# Substitutions in a minibinder against a plasmid stabilization protein

The surface covered by this binder is a helical stretch near the N terminus of a plasmid stabilization protein. It presents a proline, a tyrosine and several small side chains, flanked by charged residues. The binder, a helical minibinder of 79 residues, meets it with its first two helices.

Target sequence: MGRKFKDMETPEQRYLAATAEVRVGQLGKAAHAADQEAQRQQMTADIYGREGKDYTDRPKAERAAREARKHRERADRLYGEARKVEAAANPKPQKRRWF

Starting binder sequence: PSKASIEARKRREAKIREPILTFVKDALEEGKMSYEEIFEKAEALYKADVINNALDESKMPKAMAKVKKIIEEAKRANQ

Co-folded model of the target and the binder:
Amino acid sequence: MGRKFKDMETPEQRYLAATAEVRVGQLGKAAHAADQEAQRQQMTADIYGREGKDYTDRPKAERAAREARKHRERADRLYGEARKVEAAANPKPQKRRWF
Amino acid sequence: PSKASIEARKRREAKIREPILTFVKDALEEGKMSYEEIFEKAEALYKADVINNALDESKMPKAMAKVKKIIEEAKRANQ
Repeated sequence: MGRKFKDMETPEQRYLAATAEVRVGQLGKAAHAADQEAQRQQMTADIYGREGKDYTDRPKAERAAREARKHRERADRLYGEARKVEAAANPKPQKRRWF
Repeated sequence: PSKASIEARKRREAKIREPILTFVKDALEEGKMSYEEIFEKAEALYKADVINNALDESKMPKAMAKVKKIIEEAKRANQ
């Protein structure tokens, strides 16, 4: 009769291990897309804010800046979630870490 | 977004969604969770990925119906 180890996987642990790479990839792609949209909106905001020659330009610049912040915040959340998924799949980070 | 990019995302989403069914089957086989606990955990796993925009919320009812069907089949096998 062999000795049983405490490292037997639960159904939830198997789920997390099986999906971790795909979930990190999916979250990373979504975060990158949000970053790109934030950059596009910030460029729009900068253009309208710099030229300011039409009475509608300031509201357009302000709206684009709000959208850029919204997309940056979303990207940060998704990158953060990707790190959580990776950490959950690797529960012993005892070494110096990069963030 | 291109048609190829849309299809690639759908395939990646399936790779997250389909293992939920595997979790349900594994939990039923292990026998340590009640039927209600298994359903609730599967729902929680799906919701977590909806919140993080990794899965489509509109497809959740269909996914949970499949979970319920698997649990109902297990109930009948144990009568």

Every structure and binding outcome here is a computed prediction, with no experimental measurement behind it.

In the starting model, helix 1 runs from target K29 past V22 and Y15 to P11, while helix 2 reaches target E12, Y15 and R23. Each mutant is built from and compared with the parent sequence, meaning the best design so far. Residues belong to the binder unless labelled as the target's.

## K15H + A54K

K15, in helix 1, rests against target V22, and the loop residue A54 grazes target Q26. With K15H + A54K on the binder, predicted binding is down against the parent sequence. No reliable bound arrangement emerges, so contacts cannot tell us which substitution is responsible.

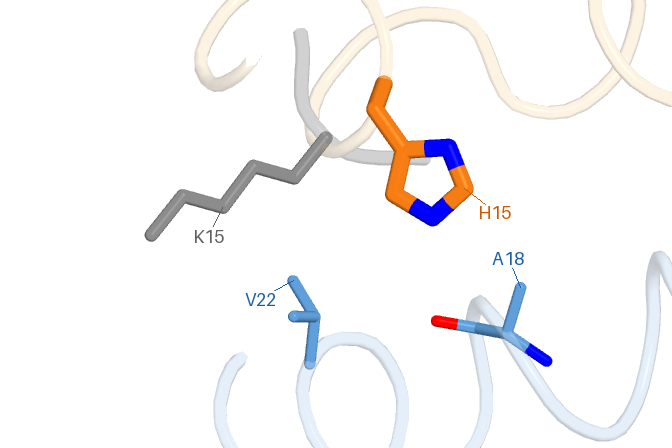
K15H overlaid on the parent's pose near target A18 and V22, with the old side chain gray, the new one orange and target residues blue. Here and below, any dashes link polar atoms that lie close in one sampled model; only those that persist from model to model count as bonds in the text.

## I20M + F23L + L45W

I20 in helix 1 and L45 in helix 2 both lean on target Y15, while F23 covers target P11 and E12. With the parent sequence as the baseline, these substitutions lower predicted affinity. The mutant cannot be placed with confidence. Removing one aromatic ring and adding a larger one elsewhere may spoil the fit around the tyrosine.

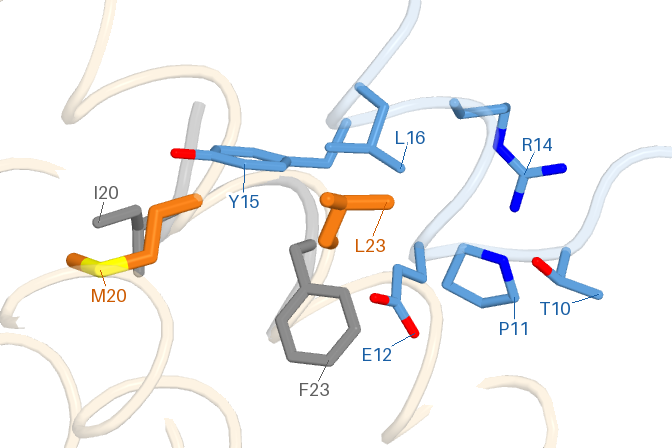
F23L and I20M overlaid on the parent's pose, near target P11, E12 and Y15.

## I16W + D26Y + L45M

I16 lies against target V22 and R23, and L45 against target Y15. D26 touches target P11 and forms a salt bridge, a pairing of opposite charges, with target R14. The substitutions render the binder less potent in predicted binding, and its position becomes uncertain. Crowding by tryptophan and loss of the charge pair are both plausible causes.

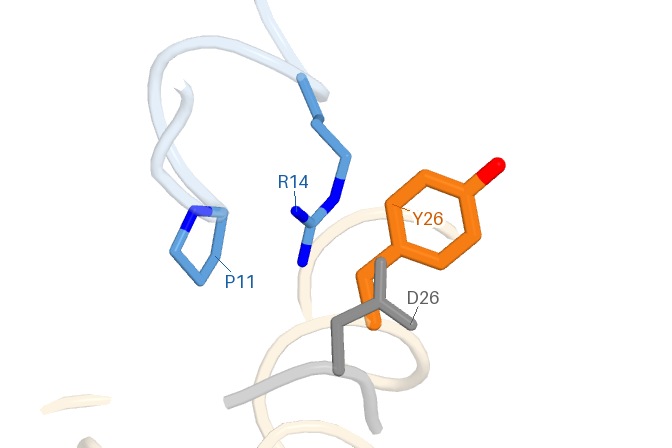
D26Y beside target P11 and R14.

## I20V + A27M

Both sites are in helix 1, where I20 contacts target Y15 and A27 sits against target P11. Predicted binding falls relative to the parent sequence, and the model finds no convincing complex. Methionine may be too long for the space alanine occupies, although the smaller valine could also contribute.

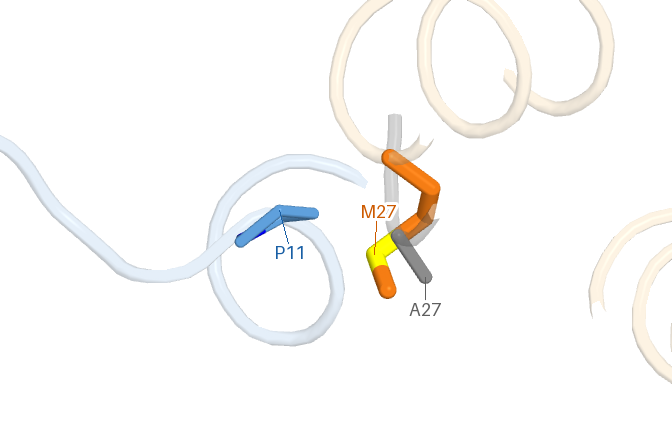
A27M beside target P11.

## D26E + L28A + D49M

D26 pairs with target R14, and D49, in helix 2, with target R23. L28 makes no lasting contact with the target. Against the parent sequence, this combination lowers computed affinity, leaving no dependable pose to inspect. Glutamate retains the charge at position 26 with a longer reach, whereas methionine removes it at 49, but the separate effects are unknown.

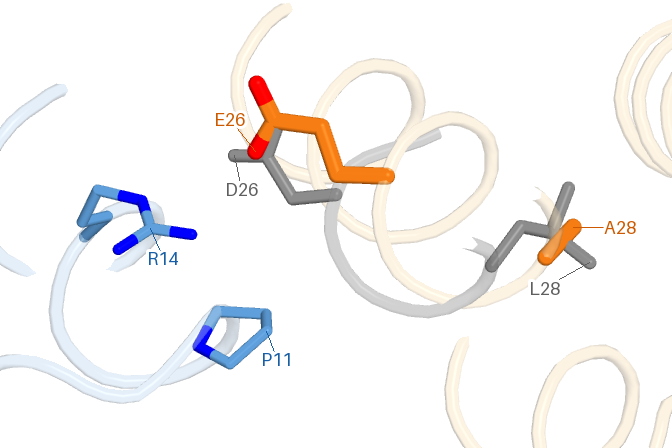
D26E and L28A overlaid on the parent's pose, with target P11 and R14.

## D26R + A27G + N52E

D26 and A27 adjoin target P11, with D26 also bridging to target R14. N52, in helix 2, brushes target L27 and E81. The mutant is predicted to be a weaker binder, and its docking is unresolved. Both new charges could face like charges on the target, and glycine tends to loosen a helix.

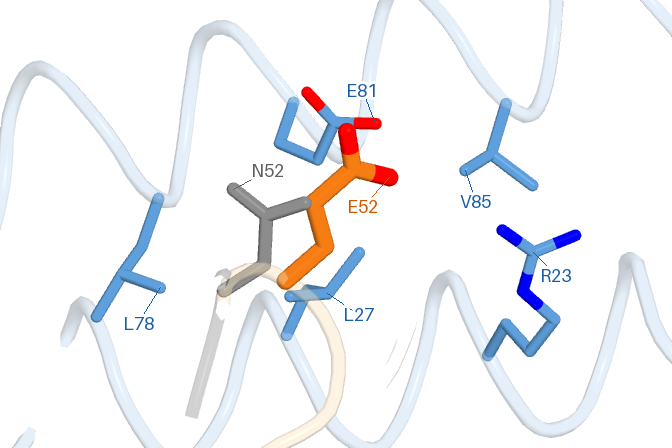
N52E overlaid on the parent's pose, near target R23, L27 and E81.

## D26R + A54T

Arginine again replaces the partner of target R14, now alongside a substitution at A54, which skims target Q26. Predicted binding is about flat, and the parent sequence is retained.

The binder, however, docks differently. R26 forms a salt bridge with target D54 and lies against target Y55, while T54 has no persistent partner. A similar outcome can therefore conceal a different interface, and this one does not show that arginine suits the original site.

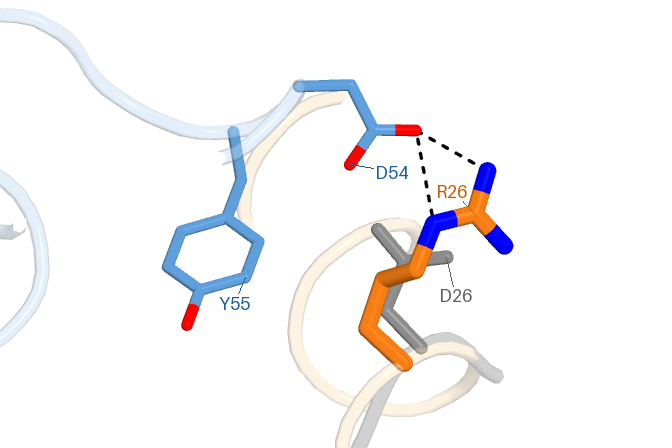
D26R with target D54 and Y55, the parent binder overlaid on the new pose.

## R9Y + K41N

R9, early in helix 1, only just reaches target Q26. K41, in helix 2, lies along target E12 and makes a salt bridge with it. The pair lowers predicted affinity from the parent's level, with no trustworthy placement. Neutral, shorter asparagine cannot replace lysine's charge pair, which may account for part of the loss.

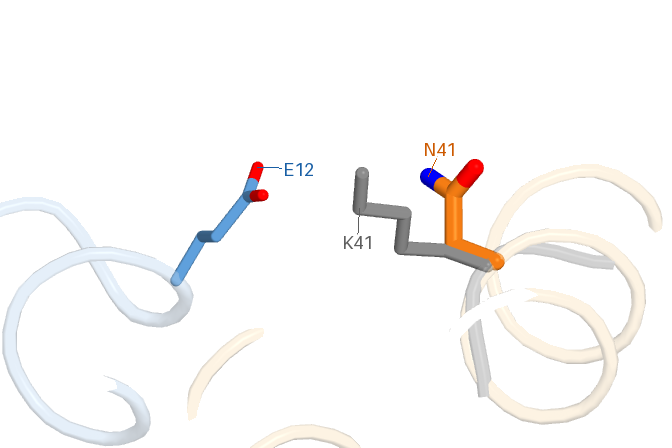
K41N overlaid on the parent's pose, beside target E12.

## E13N + P19L + I20R

Along helix 1, E13 grazes target Q26, P19 contacts target Y15 and T19, and I20 also meets target Y15. These substitutions render the binder far more potent in predicted binding, and the mutant becomes the parent sequence.

The pose shifts. L19 nestles against target Y15, A18 and T19, R20 only brushes target Y15, and N13 has no stable contact. F23 and D49 now also press against the tyrosine, and N52 gains a backbone hydrogen bond to target R23. K15 loosens from target V22, and the salt bridge between D49 and target R23 disappears.

Proline lacks the backbone hydrogen that a regular helix needs, so leucine plausibly steadies the helix while adding nonpolar surface. Still, the gain belongs to the combination, since no mutant isolates P19L.

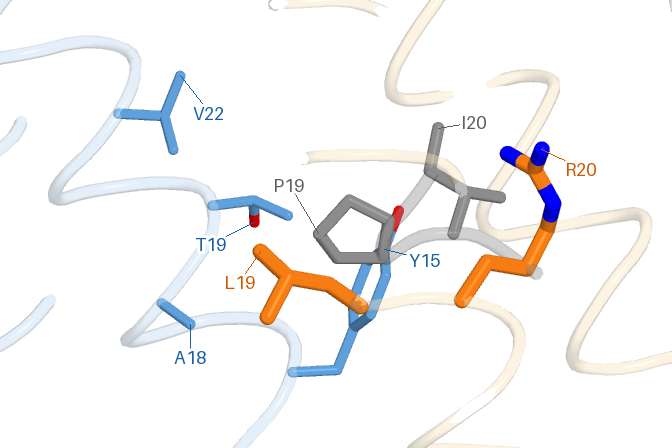
P19L and I20R with target Y15, A18, T19 and V22.

## K15E + L19F + K41G

K15 now lightly touches target V22, L19 sits against target Y15, A18 and T19, and K41 pairs with target E12. Predicted binding is far down against the new parent sequence, and no well-defined complex remains. Phenylalanine may be too bulky for leucine's place, while glycine gives up the salt bridge and could weaken helix 2.

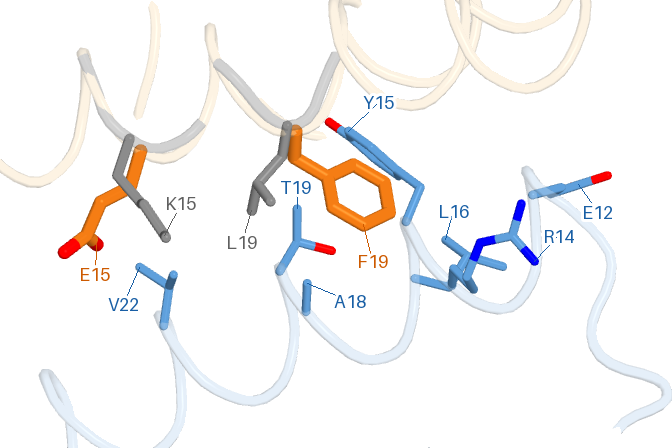
L19F and K15E overlaid on the parent's pose, near target Y15, A18, T19 and V22.

## R12A + D49E

R12 rests on target Q26, while D49 lies against target Y15 and hydrogen bonds to it. With the parent sequence as the baseline, the pair raises predicted affinity, and both substitutions are carried forward.

A12 keeps the contact with target Q26, and more of helix 1 engages: S5 meets target A30, A8 meets target K29, and R9 meets target Q26. E49 merely skims target Y15 and T19, and N52 loses its hydrogen bond to target R23. R12 was close to the like-charged target K29 in the starting model, so removing its charge and bulk may let the helices draw together.

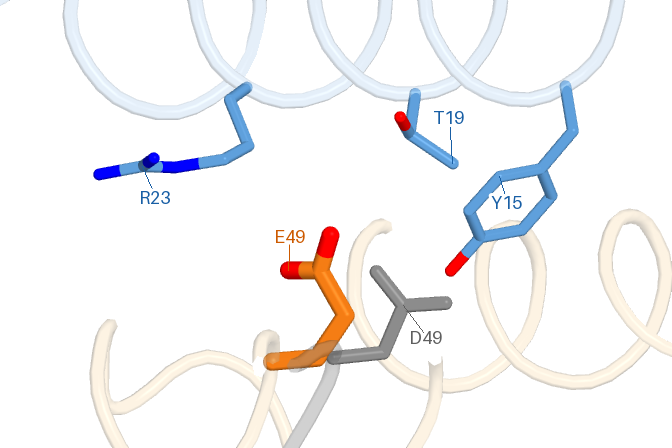
D49E with target Y15, T19 and R23.

## A12M + L19V

A12 faces target Q26, and L19 covers target Y15, A18 and T19. The substitutions leave the binder far less potent in the prediction, without a credible pose. Methionine could restore unwanted bulk at position 12. Valine, shorter than leucine and less suited to helices, could fill its site poorly.

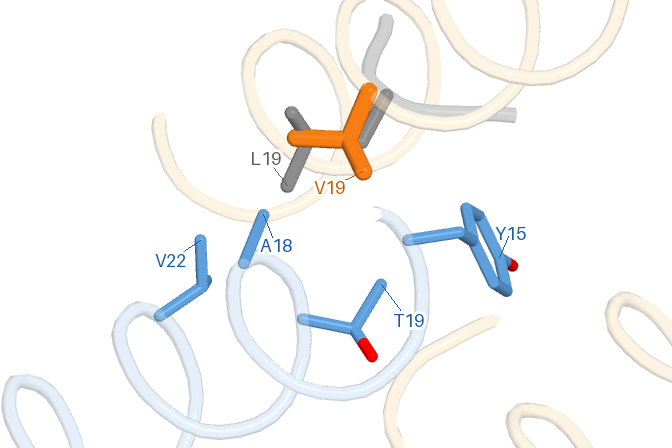
L19V with target Y15, A18, T19 and V22.

## A12S + A27W

These alanines lie well apart on helix 1, against target Q26 and P11 respectively. Computed binding drops sharply from the parent sequence, and the bound geometry is uncertain. Tryptophan may collide with the target proline, while serine, though small, is more polar and less helix-forming than alanine.

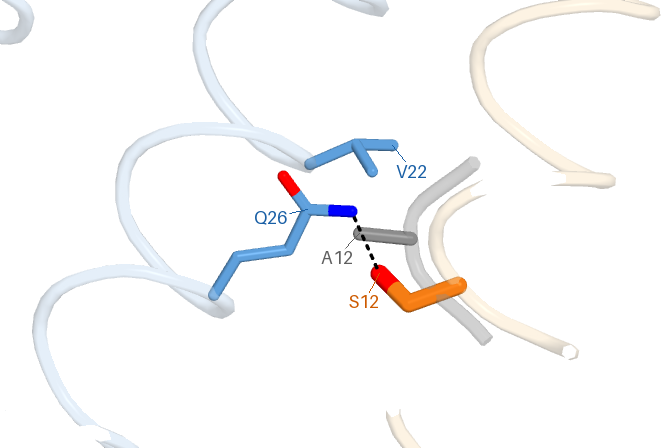
A12S with target V22 and Q26.

## F23N + L45M

F23 spans target P11, E12 and Y15, and L45 supports the same tyrosine from helix 2. This pair greatly lowers predicted affinity, and the model cannot settle on a placement. Losing the broad phenylalanine ring to a small polar group is a likely cause, although L45M is never tested alone.

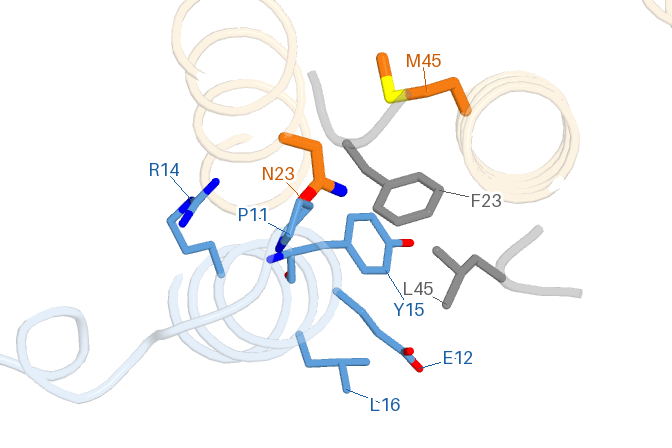
F23N and L45M overlaid on the parent's pose, near target P11, E12 and Y15.

## R20Q + F23I

R20 has only glancing contact with target Y15, whereas F23 lies across target P11, E12 and Y15. The substitutions render the binder much weaker in modelled binding, again with no reliable pose. Isoleucine is hydrophobic too, so position 23 may need the ring's shape, though an indirect role for R20 remains possible.

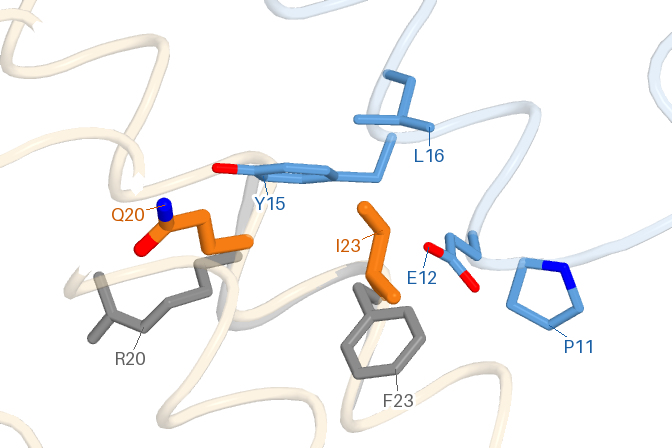
F23I and R20Q overlaid on the parent's pose, with target P11, E12, Y15 and L16.

## S5A + E57P

S5, near the start of helix 1, touches target A30. E57, in helix 3, has no consistent target contact. Predicted binding is up, and this mutant becomes the parent sequence.

A5 stays against target A30, A8 adds contact with target Q26, and N53 settles against target R23. Alanine probably suits both the helix and its nonpolar neighbour. P57 still has no steady partner, so the contacts do not explain any contribution it makes.

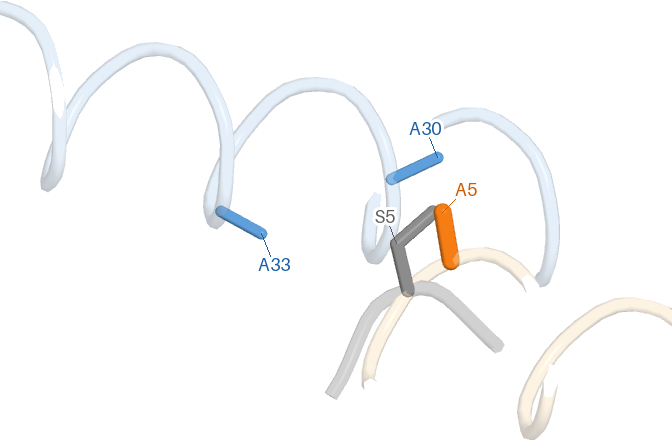
S5A with target A30 and A33.

## R9G + K41T

R9 lies against target Q26, and K41 retains its salt bridge to target E12. Relative to the parent sequence, the pair lowers predicted affinity and is not kept. G9 and T41 scarcely reach those same partners, and N53 loses its contact with target R23. Both side chains appear too short, and threonine also lacks the complementary charge.

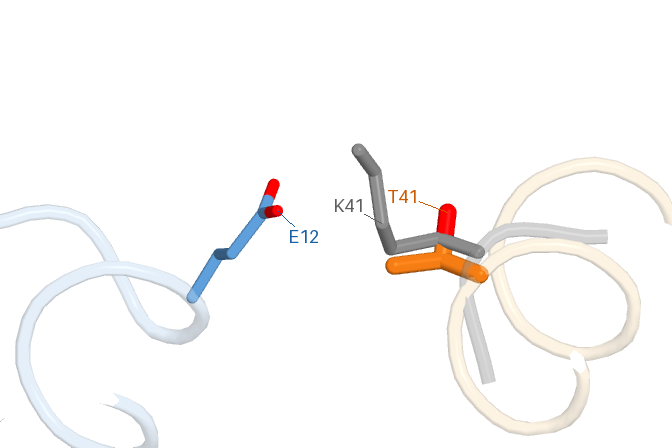
K41T beside target E12.

## The resulting design

The best design overall carries S5A + R12A + E13N + P19L + I20R + D49E + E57P. It is predicted to bind far better than the starting sequence, and its interface is modelled with confidence.

Final binder sequence: PSKAAIEARKRANAKIRELRLTFVKDALEEGKMSYEEIFEKAEALYKAEVINNALDPSKMPKAMAKVKKIIEEAKRANQ

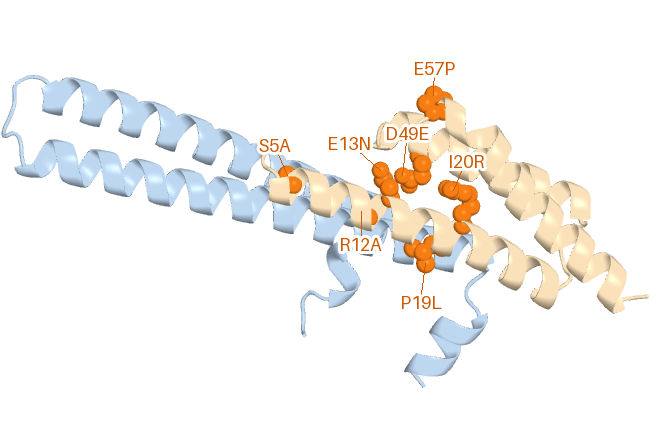
The whole final complex, with the target pale blue, the binder pale orange and side chains that differ from the start as orange spheres.

## What this target wants from a binder

The predictions favor a long helix laid along the target from P11 to A30. At its centre, leucine at binder position 19 covers target Y15, A18 and T19, and phenylalanine at 23 covers target P11, E12 and Y15. I16 extends this nonpolar face toward target V22 and R23, K15 also meets target V22, and L45 backs the tyrosine from helix 2.

Where the helices approach closely, the models favor alanine, at positions 5, 8, 12 and 27. Around the edges they retain complementary charges, K41 for target E12 and D26 for target R14, together with R9 against target Q26 and N53 against target R23.

The predictions argue against proline, valine or phenylalanine at 19, losing the ring at 23, replacing L45, adding bulk at 12 or 27, and putting a short neutral residue at 41. Because every mutant combines substitutions, these preferences for single positions remain inferences.